# Side-chain edits in a minibinder against a DUF7793 domain-containing protein

Target sequence: MHATIDIGPATLERVRPDLVVIRFKPGTIADPASFQQSMGARKEHCSDTPHMVMLVAPEDVDFDPSVLGKNHYKDQGAEAFTLGLALVSRNPTLMNILELYYALHPAPFPVSFFREESEALPWVEAQLARRKV

Starting binder sequence: MKRDSDSDSDESDDYEKFEELVIEEVRYAFGDFFDDDDIVDELRKKLREARRKSNDDDDSRAELVVVIVDFLRRNFGSNDIFNRIMIAIVRRAQ

Predicted starting complex, target first:
């Protein structure tokens, strides 16, 4: 599937069978609803094949502290189809919050942080290469 | 040596250590700006209220961190002081 899906606070595009890119829209808020909407969309449209996720947030994406209060991946069952997560943003406050999130809610998949998509892609490819049998 | 030898207190001791480290970081950051004992007292009150409500489930630490981060945003916004305190919290959550 090549189509870009608008999930409200973000767009979702499965650029390859094993890679989904989620792009937050400018001026949105990273909050429990946006996390659950993005995971629900992946579950509905992408869960047939486990995949890497690249989540891209523009500098003006803000956050709601309540996002920290729950393991949204477990709540939505997203651990079953997530191979790894590359978080991409130039917003240092948001990246600090996301680091805190995964310290509080350790993921069973690799998570890595990048300022630019071009830095994330080689890491994504390395993770996918490890999983080829 | 010591703290209470009451067997229930091990999780309380970890919480008390976490609370005191957070308060210490907030107090250190505020000491350069204002007479801020009221702000530190307000944070301590919110943390203790949140602990009382949490019922000690698996997410109790996460709920306390929500309170801390919310408090910091209201009082500091997104600036260098907020970033310093967030780094300390991240180190403690590990």

The target is a DUF7793 domain-containing protein from a Flavobacteriales bacterium, and the binder has 94 residues. In the starting complex, binder helix 3 lies along target residues Asp62 to Gly69 and reaches Leu100 and Leu104. Binder helix 4 meets target Phe63, Thr93, Ile97 and Leu100. All structures and binding effects described here are computed predictions, not experimental measurements.

Each trial edits the binder and compares the variant with the reference, the best design up to that point. Edits carry forward only when a variant becomes the reference.

## 1. Positions 78, 83, 89 and 90

Changing Ser78 to Asn, Asn83 to Gly, Ile89 to Val and Val90 to Asp gives a variant far inferior by the score, with no reliable binding mode. In the reference, Asn83 hydrogen-bonds to target Thr93, while Ile89 and Val90 rest against target Leu100. Glycine removes the bonding side chain and aspartate puts charge beside a leucine, either of which could be costly.

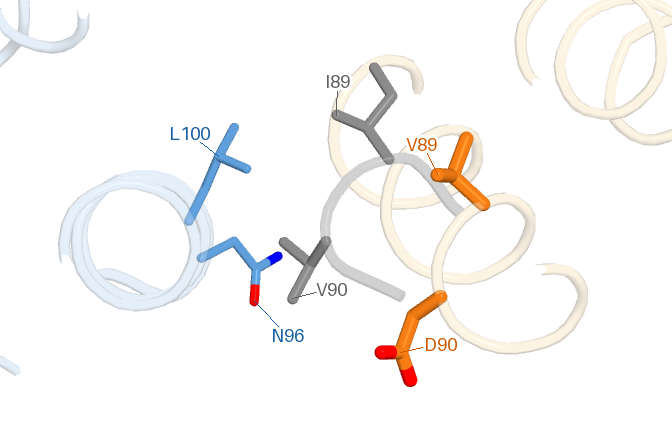
Val90 to Asp and Ile89 to Val overlaid on the reference pose near target Asn96 and Leu100, with old side chains gray, new ones orange and target residues blue. Only one of the repeated predictions is pictured each time, with dashes for its possible hydrogen bonds; only those that persist from model to model count as bonds in the text.

## 2. Positions 66, 69, 73 and 90

With Val66 to Trp, Val69 to Ile, Arg73 to Leu and Val90 to Phe, the design is expected to be a much weaker binder. No dependable complex emerges. The two helix 3 valines normally fit against target Pro65 and Leu68, so added bulk may crowd that surface. Leucine also cannot keep Arg73's salt bridge to target Asp62.

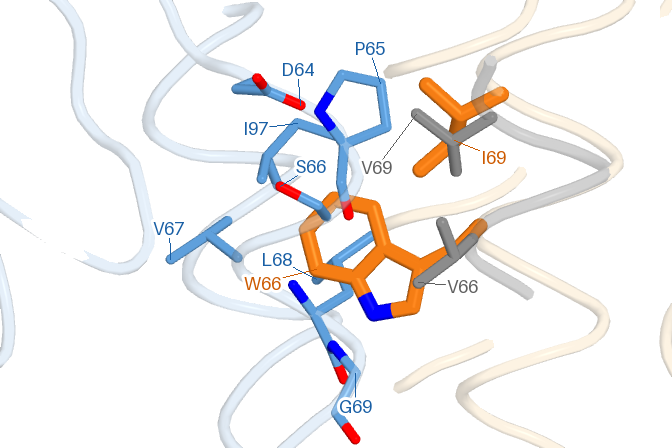
Val66 to Trp and Val69 to Ile overlaid on the reference pose near target Pro65, Ser66 and Leu68.

## 3. Positions 62, 65, 73 and 86

The edits Ala62 to Thr, Val65 to Glu, Arg73 to Asp and Met86 to Val are together far inferior by the score. The binder's placement becomes uncertain. Glutamate brings charge to a position that touched target Leu100 and Leu104, and aspartate may repel target Asp62, though neither effect is isolated.

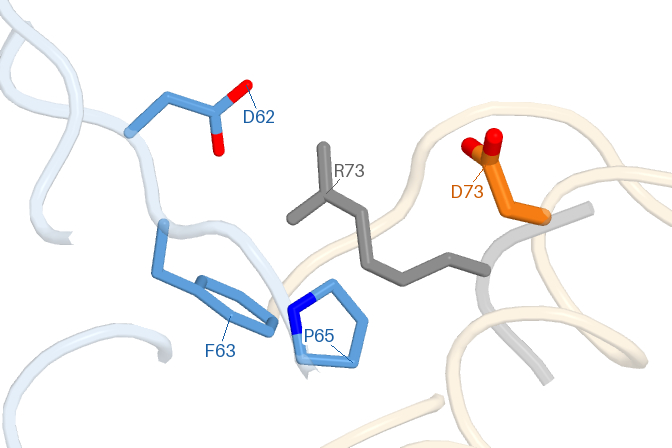
Arg73 to Asp overlaid on the reference pose near target Asp62, Phe63 and Pro65.

## 4. Position 69

Val69 to Lys is expected to make a much weaker binder, and no credible pose remains. This helix 3 valine sits against target Phe63, Pro65 and Leu68. A long, charged side chain probably cannot be buried among these nonpolar residues without a partner for its charge.

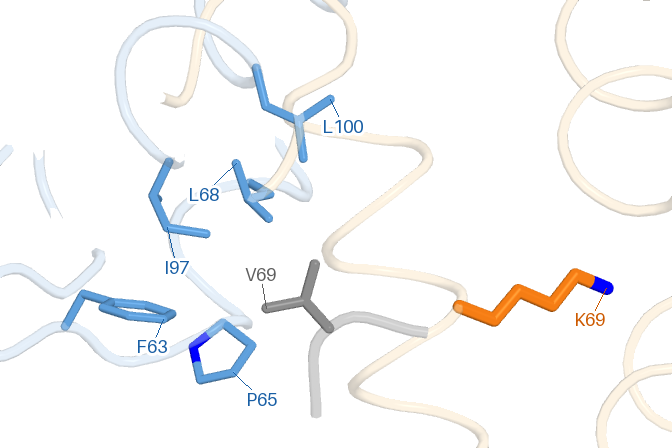
Val69 to Lys overlaid on the reference pose near target Phe63, Pro65 and Leu68.

## 5. Positions 65, 66 and 78

Val65 to Leu, Val66 to Ile and Ser78 to Asn leave the design about level by the score, so the reference stands. Ile66 keeps the valine's contacts, while Leu65 retains target Leu104 but loses Leu100. In the loop, Asn78 hydrogen-bonds to target Asp62 and settles against Thr93. These changes may offset one another or each matter little.

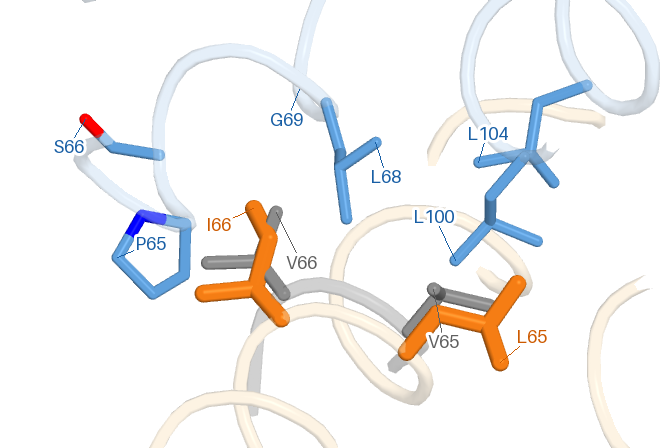
Val66 to Ile and Val65 to Leu near target Pro65, Leu68, Leu100 and Leu104.

## 6. Position 86

A much weaker binder is expected from Met86 to Trp. The flexible methionine on helix 4 lies against target Ile97, whereas the variant finds no trustworthy placement. The rigid double ring is probably too large for this space.

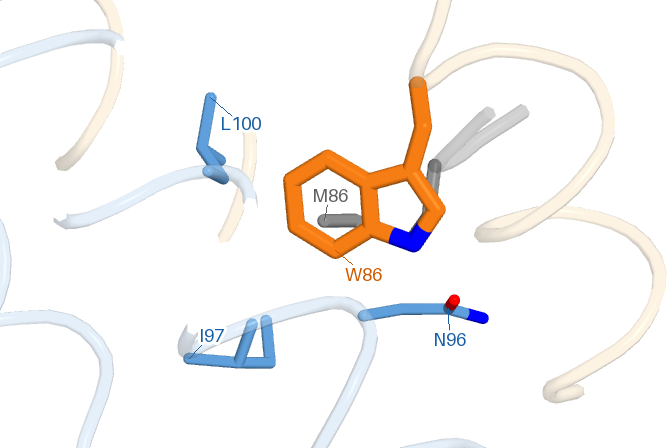
Met86 to Trp near target Asn96, Ile97 and Leu100.

## 7. Positions 70, 73, 82 and 86

Combining Asp70 to Glu, Arg73 to Trp, Phe82 to Tyr and Met86 to Ile proves far inferior by the score. The complex is no longer predicted with confidence. Arg73 and Phe82 both touch target Phe63 in the reference, and enlarging both could crowd it, but individual contributions are unresolved.

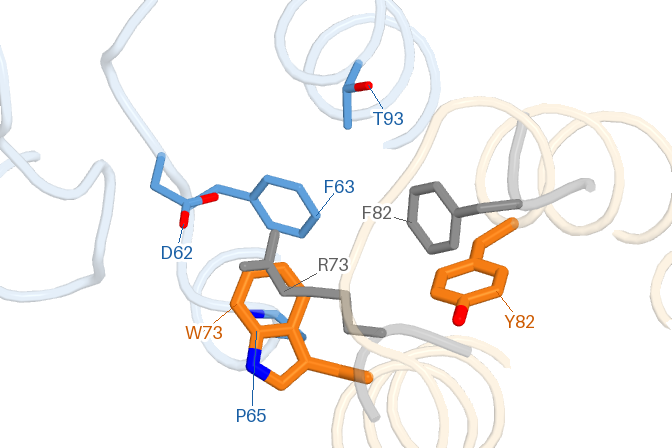
Arg73 to Trp and Phe82 to Tyr near target Asp62, Phe63, Pro65 and Thr93.

## 8. Positions 62, 70 and 82

After Ala62 to Ser, Asp70 to Leu and Phe82 to Trp, the variant is expected to be a much weaker binder, with no reliable pose. The original residues contact target Gly69, Pro65 and the Phe63/Thr93 pair, respectively. An oversized ring at position 82 is one possible cause.

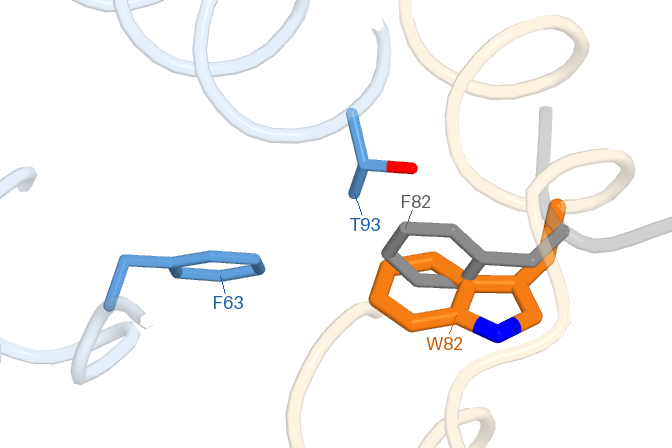
Phe82 to Trp overlaid on the reference pose near target Phe63 and Thr93.

## 9. Positions 55, 73 and 86

Asn55 to Lys, Arg73 to Met and Met86 to Ile yield a design that is superior by the score and becomes the reference. Met73 gives up the salt bridge to target Asp62 but stays against Phe63 and Pro65. Ile86 touches target Asn96 and Leu100 as well as Ile97, and binder Ile87 now reaches Asn96. Loop position 55 has no persistent contact before or after. Broader nonpolar packing plausibly explains the gain, although no single edit can be credited.

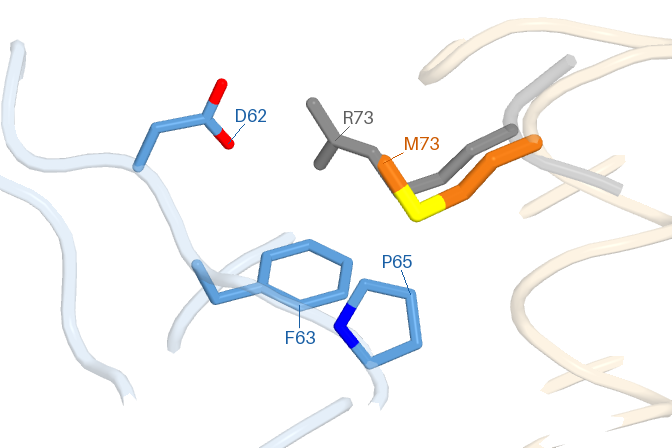
Arg73 to Met near target Asp62, Phe63 and Pro65.

## 10. Position 70

Asp70 to Arg is essentially unchanged by the score and is not kept. The arginine preserves the contact with target Pro65 and adds a salt bridge to Asp64. The pairing brings no clear benefit, perhaps because water competes for both charges.

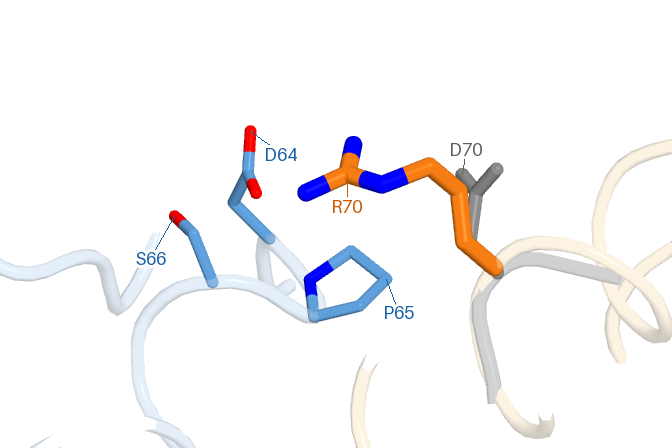
Asp70 to Arg near target Asp64, Pro65 and Ser66.

## 11. Positions 58, 63, 70 and 90

The variant with Asp58 to Glu, Glu63 to Gln, Asp70 to Arg and Val90 to Lys is expected to be a stronger binder, and all four edits carry forward. Gln63 gains a hydrogen bond to the backbone of target Gly69, and Arg70 again pairs with target Asp64. Lys90 keeps the contact with target Leu100 and adds a salt bridge to Glu99, a dual role suited to its long hydrocarbon stem and charged tip. Glu58 makes no lasting contact, while binder Ser78 closes on target Thr93. Since Arg70 alone made little difference, the other edits probably contribute.

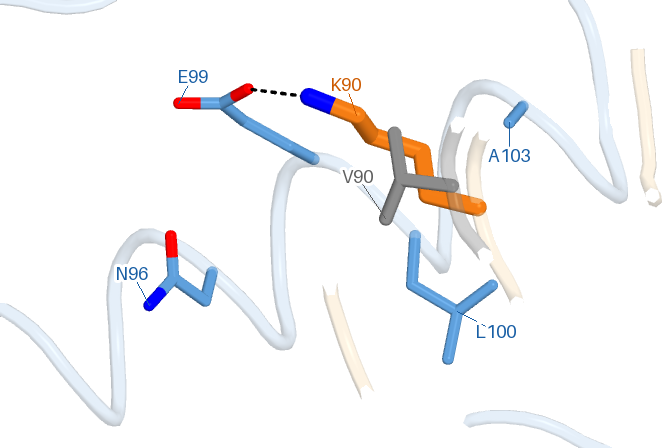
Val90 to Lys near target Asn96, Glu99, Leu100 and Ala103.

## 12. Positions 61, 70, 86 and 87

Arg61 to Leu, Arg70 to Lys, Ile86 to Tyr and Ile87 to Leu make the design far inferior by the score. Leu61 gains target Leu104, but Lys70 loses the Asp64 salt bridge and Leu87 leaves Asn96. Tyr86 trades target Asn96 and Ile97 for Glu99. Binder Val69 and Phe82 both lose target Phe63, and Asn83 loses its bond to Thr93, suggesting that the whole interface shifts.

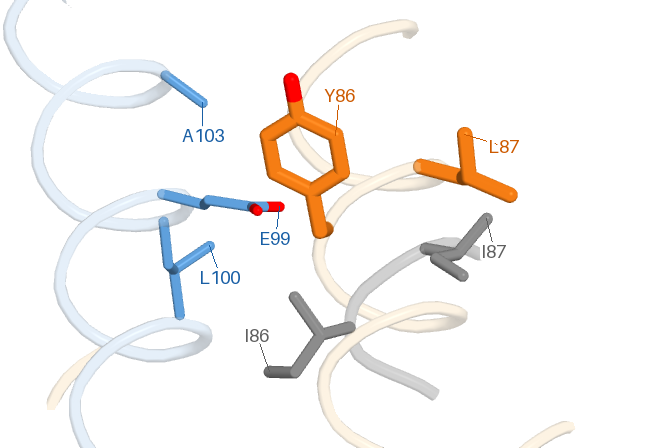
Ile86 to Tyr and Ile87 to Leu near target Glu99, Leu100 and Ala103, with the reference binder overlaid on the new pose.

## 13. Position 66

On its own, Val66 to Trp is expected to give a much weaker binder. Valine fits against target Pro65, Ser66 and Leu68, but with tryptophan no convincing complex forms. Isoleucine was tolerated in trial 5, so the position appears to accept only modest enlargement.

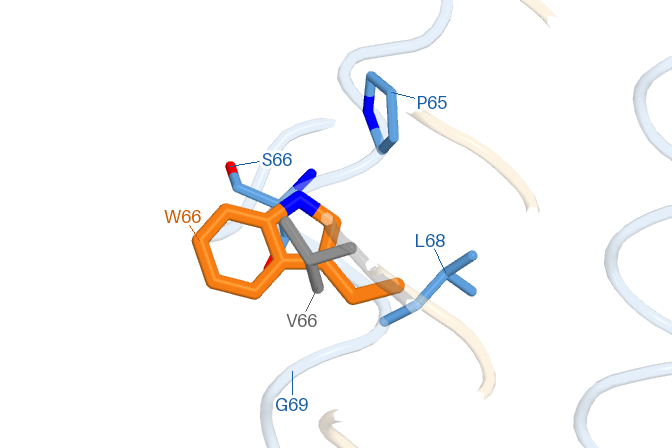
Val66 to Trp near target Pro65, Ser66, Leu68 and Gly69.

## 14. Positions 69, 70 and 73

Val69 to Phe, Arg70 to Met and Met73 to Ile produce a variant far inferior by the score, with an uncertain binding mode. All three original residues touch target Pro65. Phenylalanine may overfill the valine's space, and methionine cannot pair with target Asp64.

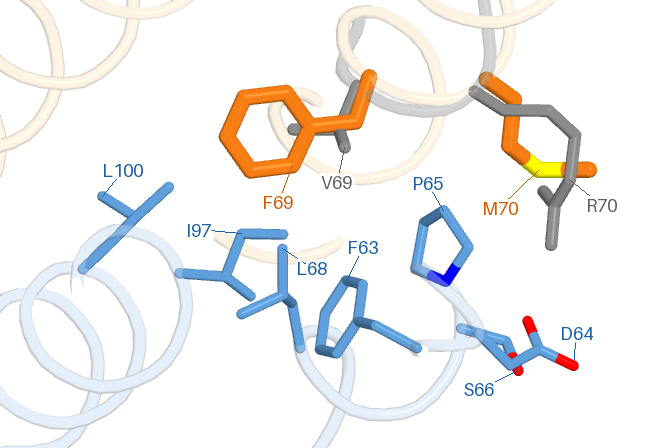
Val69 to Phe and Arg70 to Met near target Phe63, Asp64, Pro65 and Leu68.

## 15. Positions 59, 62, 63 and 86

With Asp59 to Thr, Ala62 to Val, Gln63 to Leu and Ile86 to Phe, a much weaker binder is expected. No pose is well supported. Valine adds bulk where alanine approaches target Gly69, and leucine cannot make Gln63's hydrogen bond. The ring at position 86 may also fit poorly, as tryptophan seemed to.

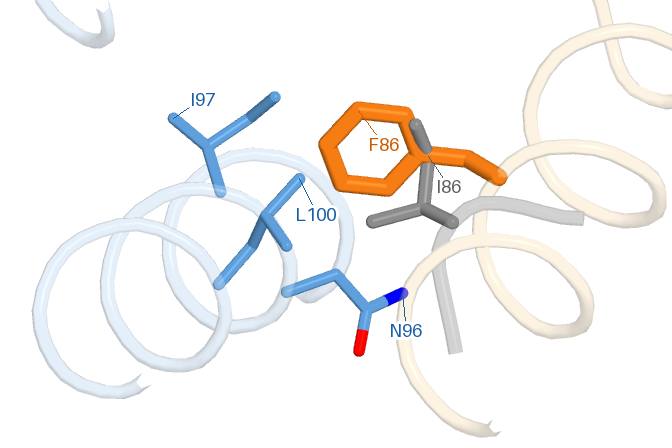
Ile86 to Phe near target Asn96, Ile97 and Leu100.

## 16. Positions 70, 73 and 86

Together, Arg70 to Asn, Met73 to Lys and Ile86 to Tyr are inferior by the score. Asn70 loses the salt bridge, Lys73 only grazes target Phe63 and Pro65, and Tyr86 retains only target Ile97. Binder Val65 and Val69 also shed nonpolar contacts. New contacts from binder Glu58 to target His105 and from binder Ala93 to target Ala103 apparently do not compensate.

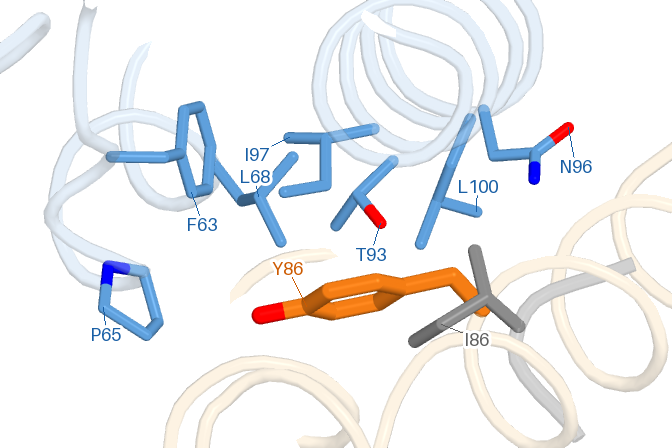
Ile86 to Tyr near target Asn96, Ile97 and Leu100.

## 17. Position 86

Ile86 to Tyr alone is expected to make a weaker binder. The ring leaves target Asn96 and Ile97 and lies against Glu99, Leu100 and Ala103. Binder Asn79 and Phe82 gain contacts, but Val65 loses target Leu100 and Val69 loses target Phe63 and Leu68. Those same losses appear in trial 16, suggesting that bulk on helix 4 unseats helix 3.

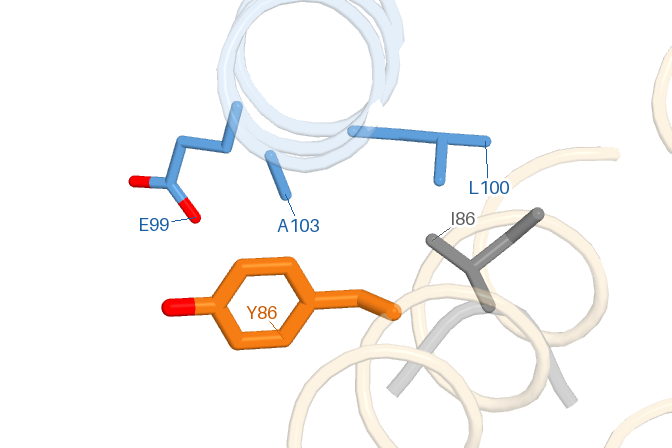
Ile86 to Tyr near target Glu99, Leu100 and Ala103, with the reference binder overlaid on the new pose.

## 18. Positions 59, 69, 70 and 90

Changing Asp59 to Gln, Val69 to Met, Arg70 to Glu and Lys90 to Pro gives a design inferior by the score. The salt bridges to target Asp64 and Glu99 disappear, and both Met69 and Met73 lose target Phe63. Pro90 only brushes target Leu100 and may distort helix 4. Binder Glu58 gains hydrogen bonds to target Asn71 and His105, seemingly too little to offset these losses.

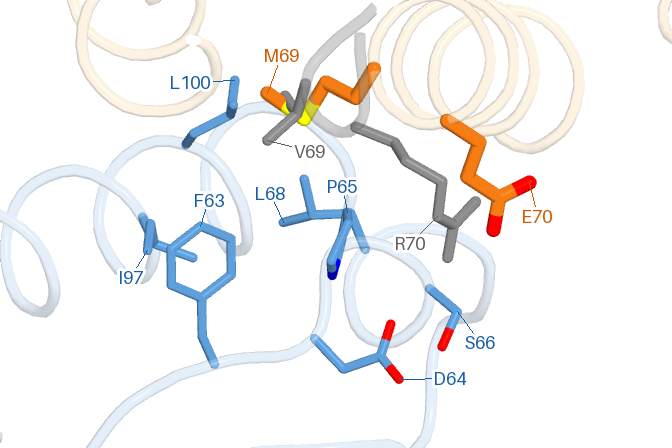
Val69 to Met and Arg70 to Glu near target Phe63, Asp64, Pro65 and Leu68.

## 19. Position 61

Arg61 to Lys is expected to give a stronger binder and becomes the reference. Neither side chain holds a consistent target contact in this background. Binder Ala93 gains a contact with target Ala103, but the contacts do not explain how the edit helps.

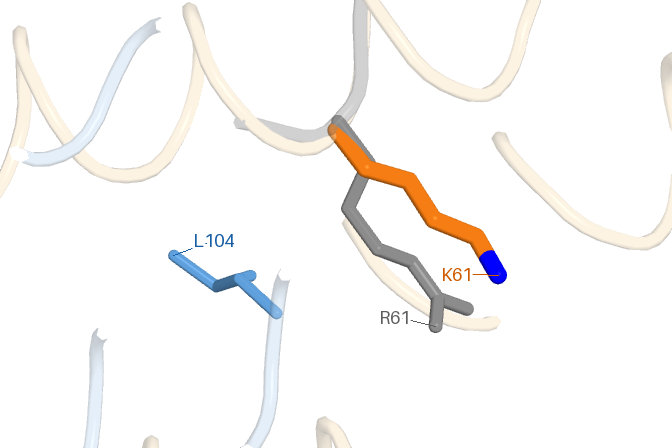
Arg61 to Lys near target Leu104.

## Final design

The best design comes from trial 19 and also carries the edits of trials 9 and 11. It is far superior to the start by the score, and its interface is predicted with confidence.

Final binder sequence: MKRDSDSDSDESDDYEKFEELVIEEVRYAFGDFFDDDDIVDELRKKLREARRKSKDDEDSKAQLVVVIVRFLMRNFGSNDIFNRIIIAIKRRAQ

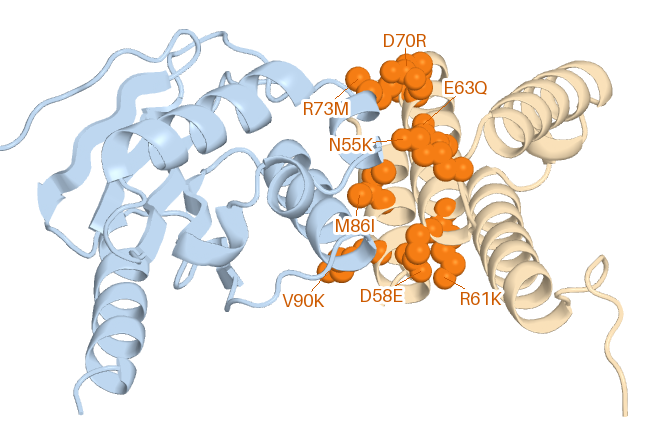
The final complex, with the target pale blue, the binder pale orange and side chains that differ from the start as orange spheres.

## What the predictions favor

The predictions favor compact nonpolar side chains at the center of the interface. On binder helix 3, Val66 and Val69 cover target Pro65 and Leu68, Met73 lies against Phe63 and Pro65, and Val65 meets Leu100 and Leu104. On helix 4, Phe82, Ile86 and Ile89 together cover target Phe63, Ile97 and Leu100. Small binder residues Ala62 and Ala93 allow close approach to target Gly69 and Ala103.

Around this center, the favored design places polar groups beside suitable partners: Gln63 at the backbone of target Gly69, Asn83 at Thr93 and Asn96, Arg70 at Asp64, and Lys90 at Glu99. Their individual value is uncertain, and the Arg70 salt bridge alone brings no clear gain. Lysine is preferred to arginine at binder position 61, for reasons that remain unclear.

The clearest things to avoid are lysine at binder position 69, tryptophan at 66, and tryptophan or tyrosine at 86, each unfavorable as a single edit. More generally, the predictions disfavor burying charge or adding bulk that pulls the binder away from target Phe63, Leu68 and Leu100, even when new contacts form elsewhere.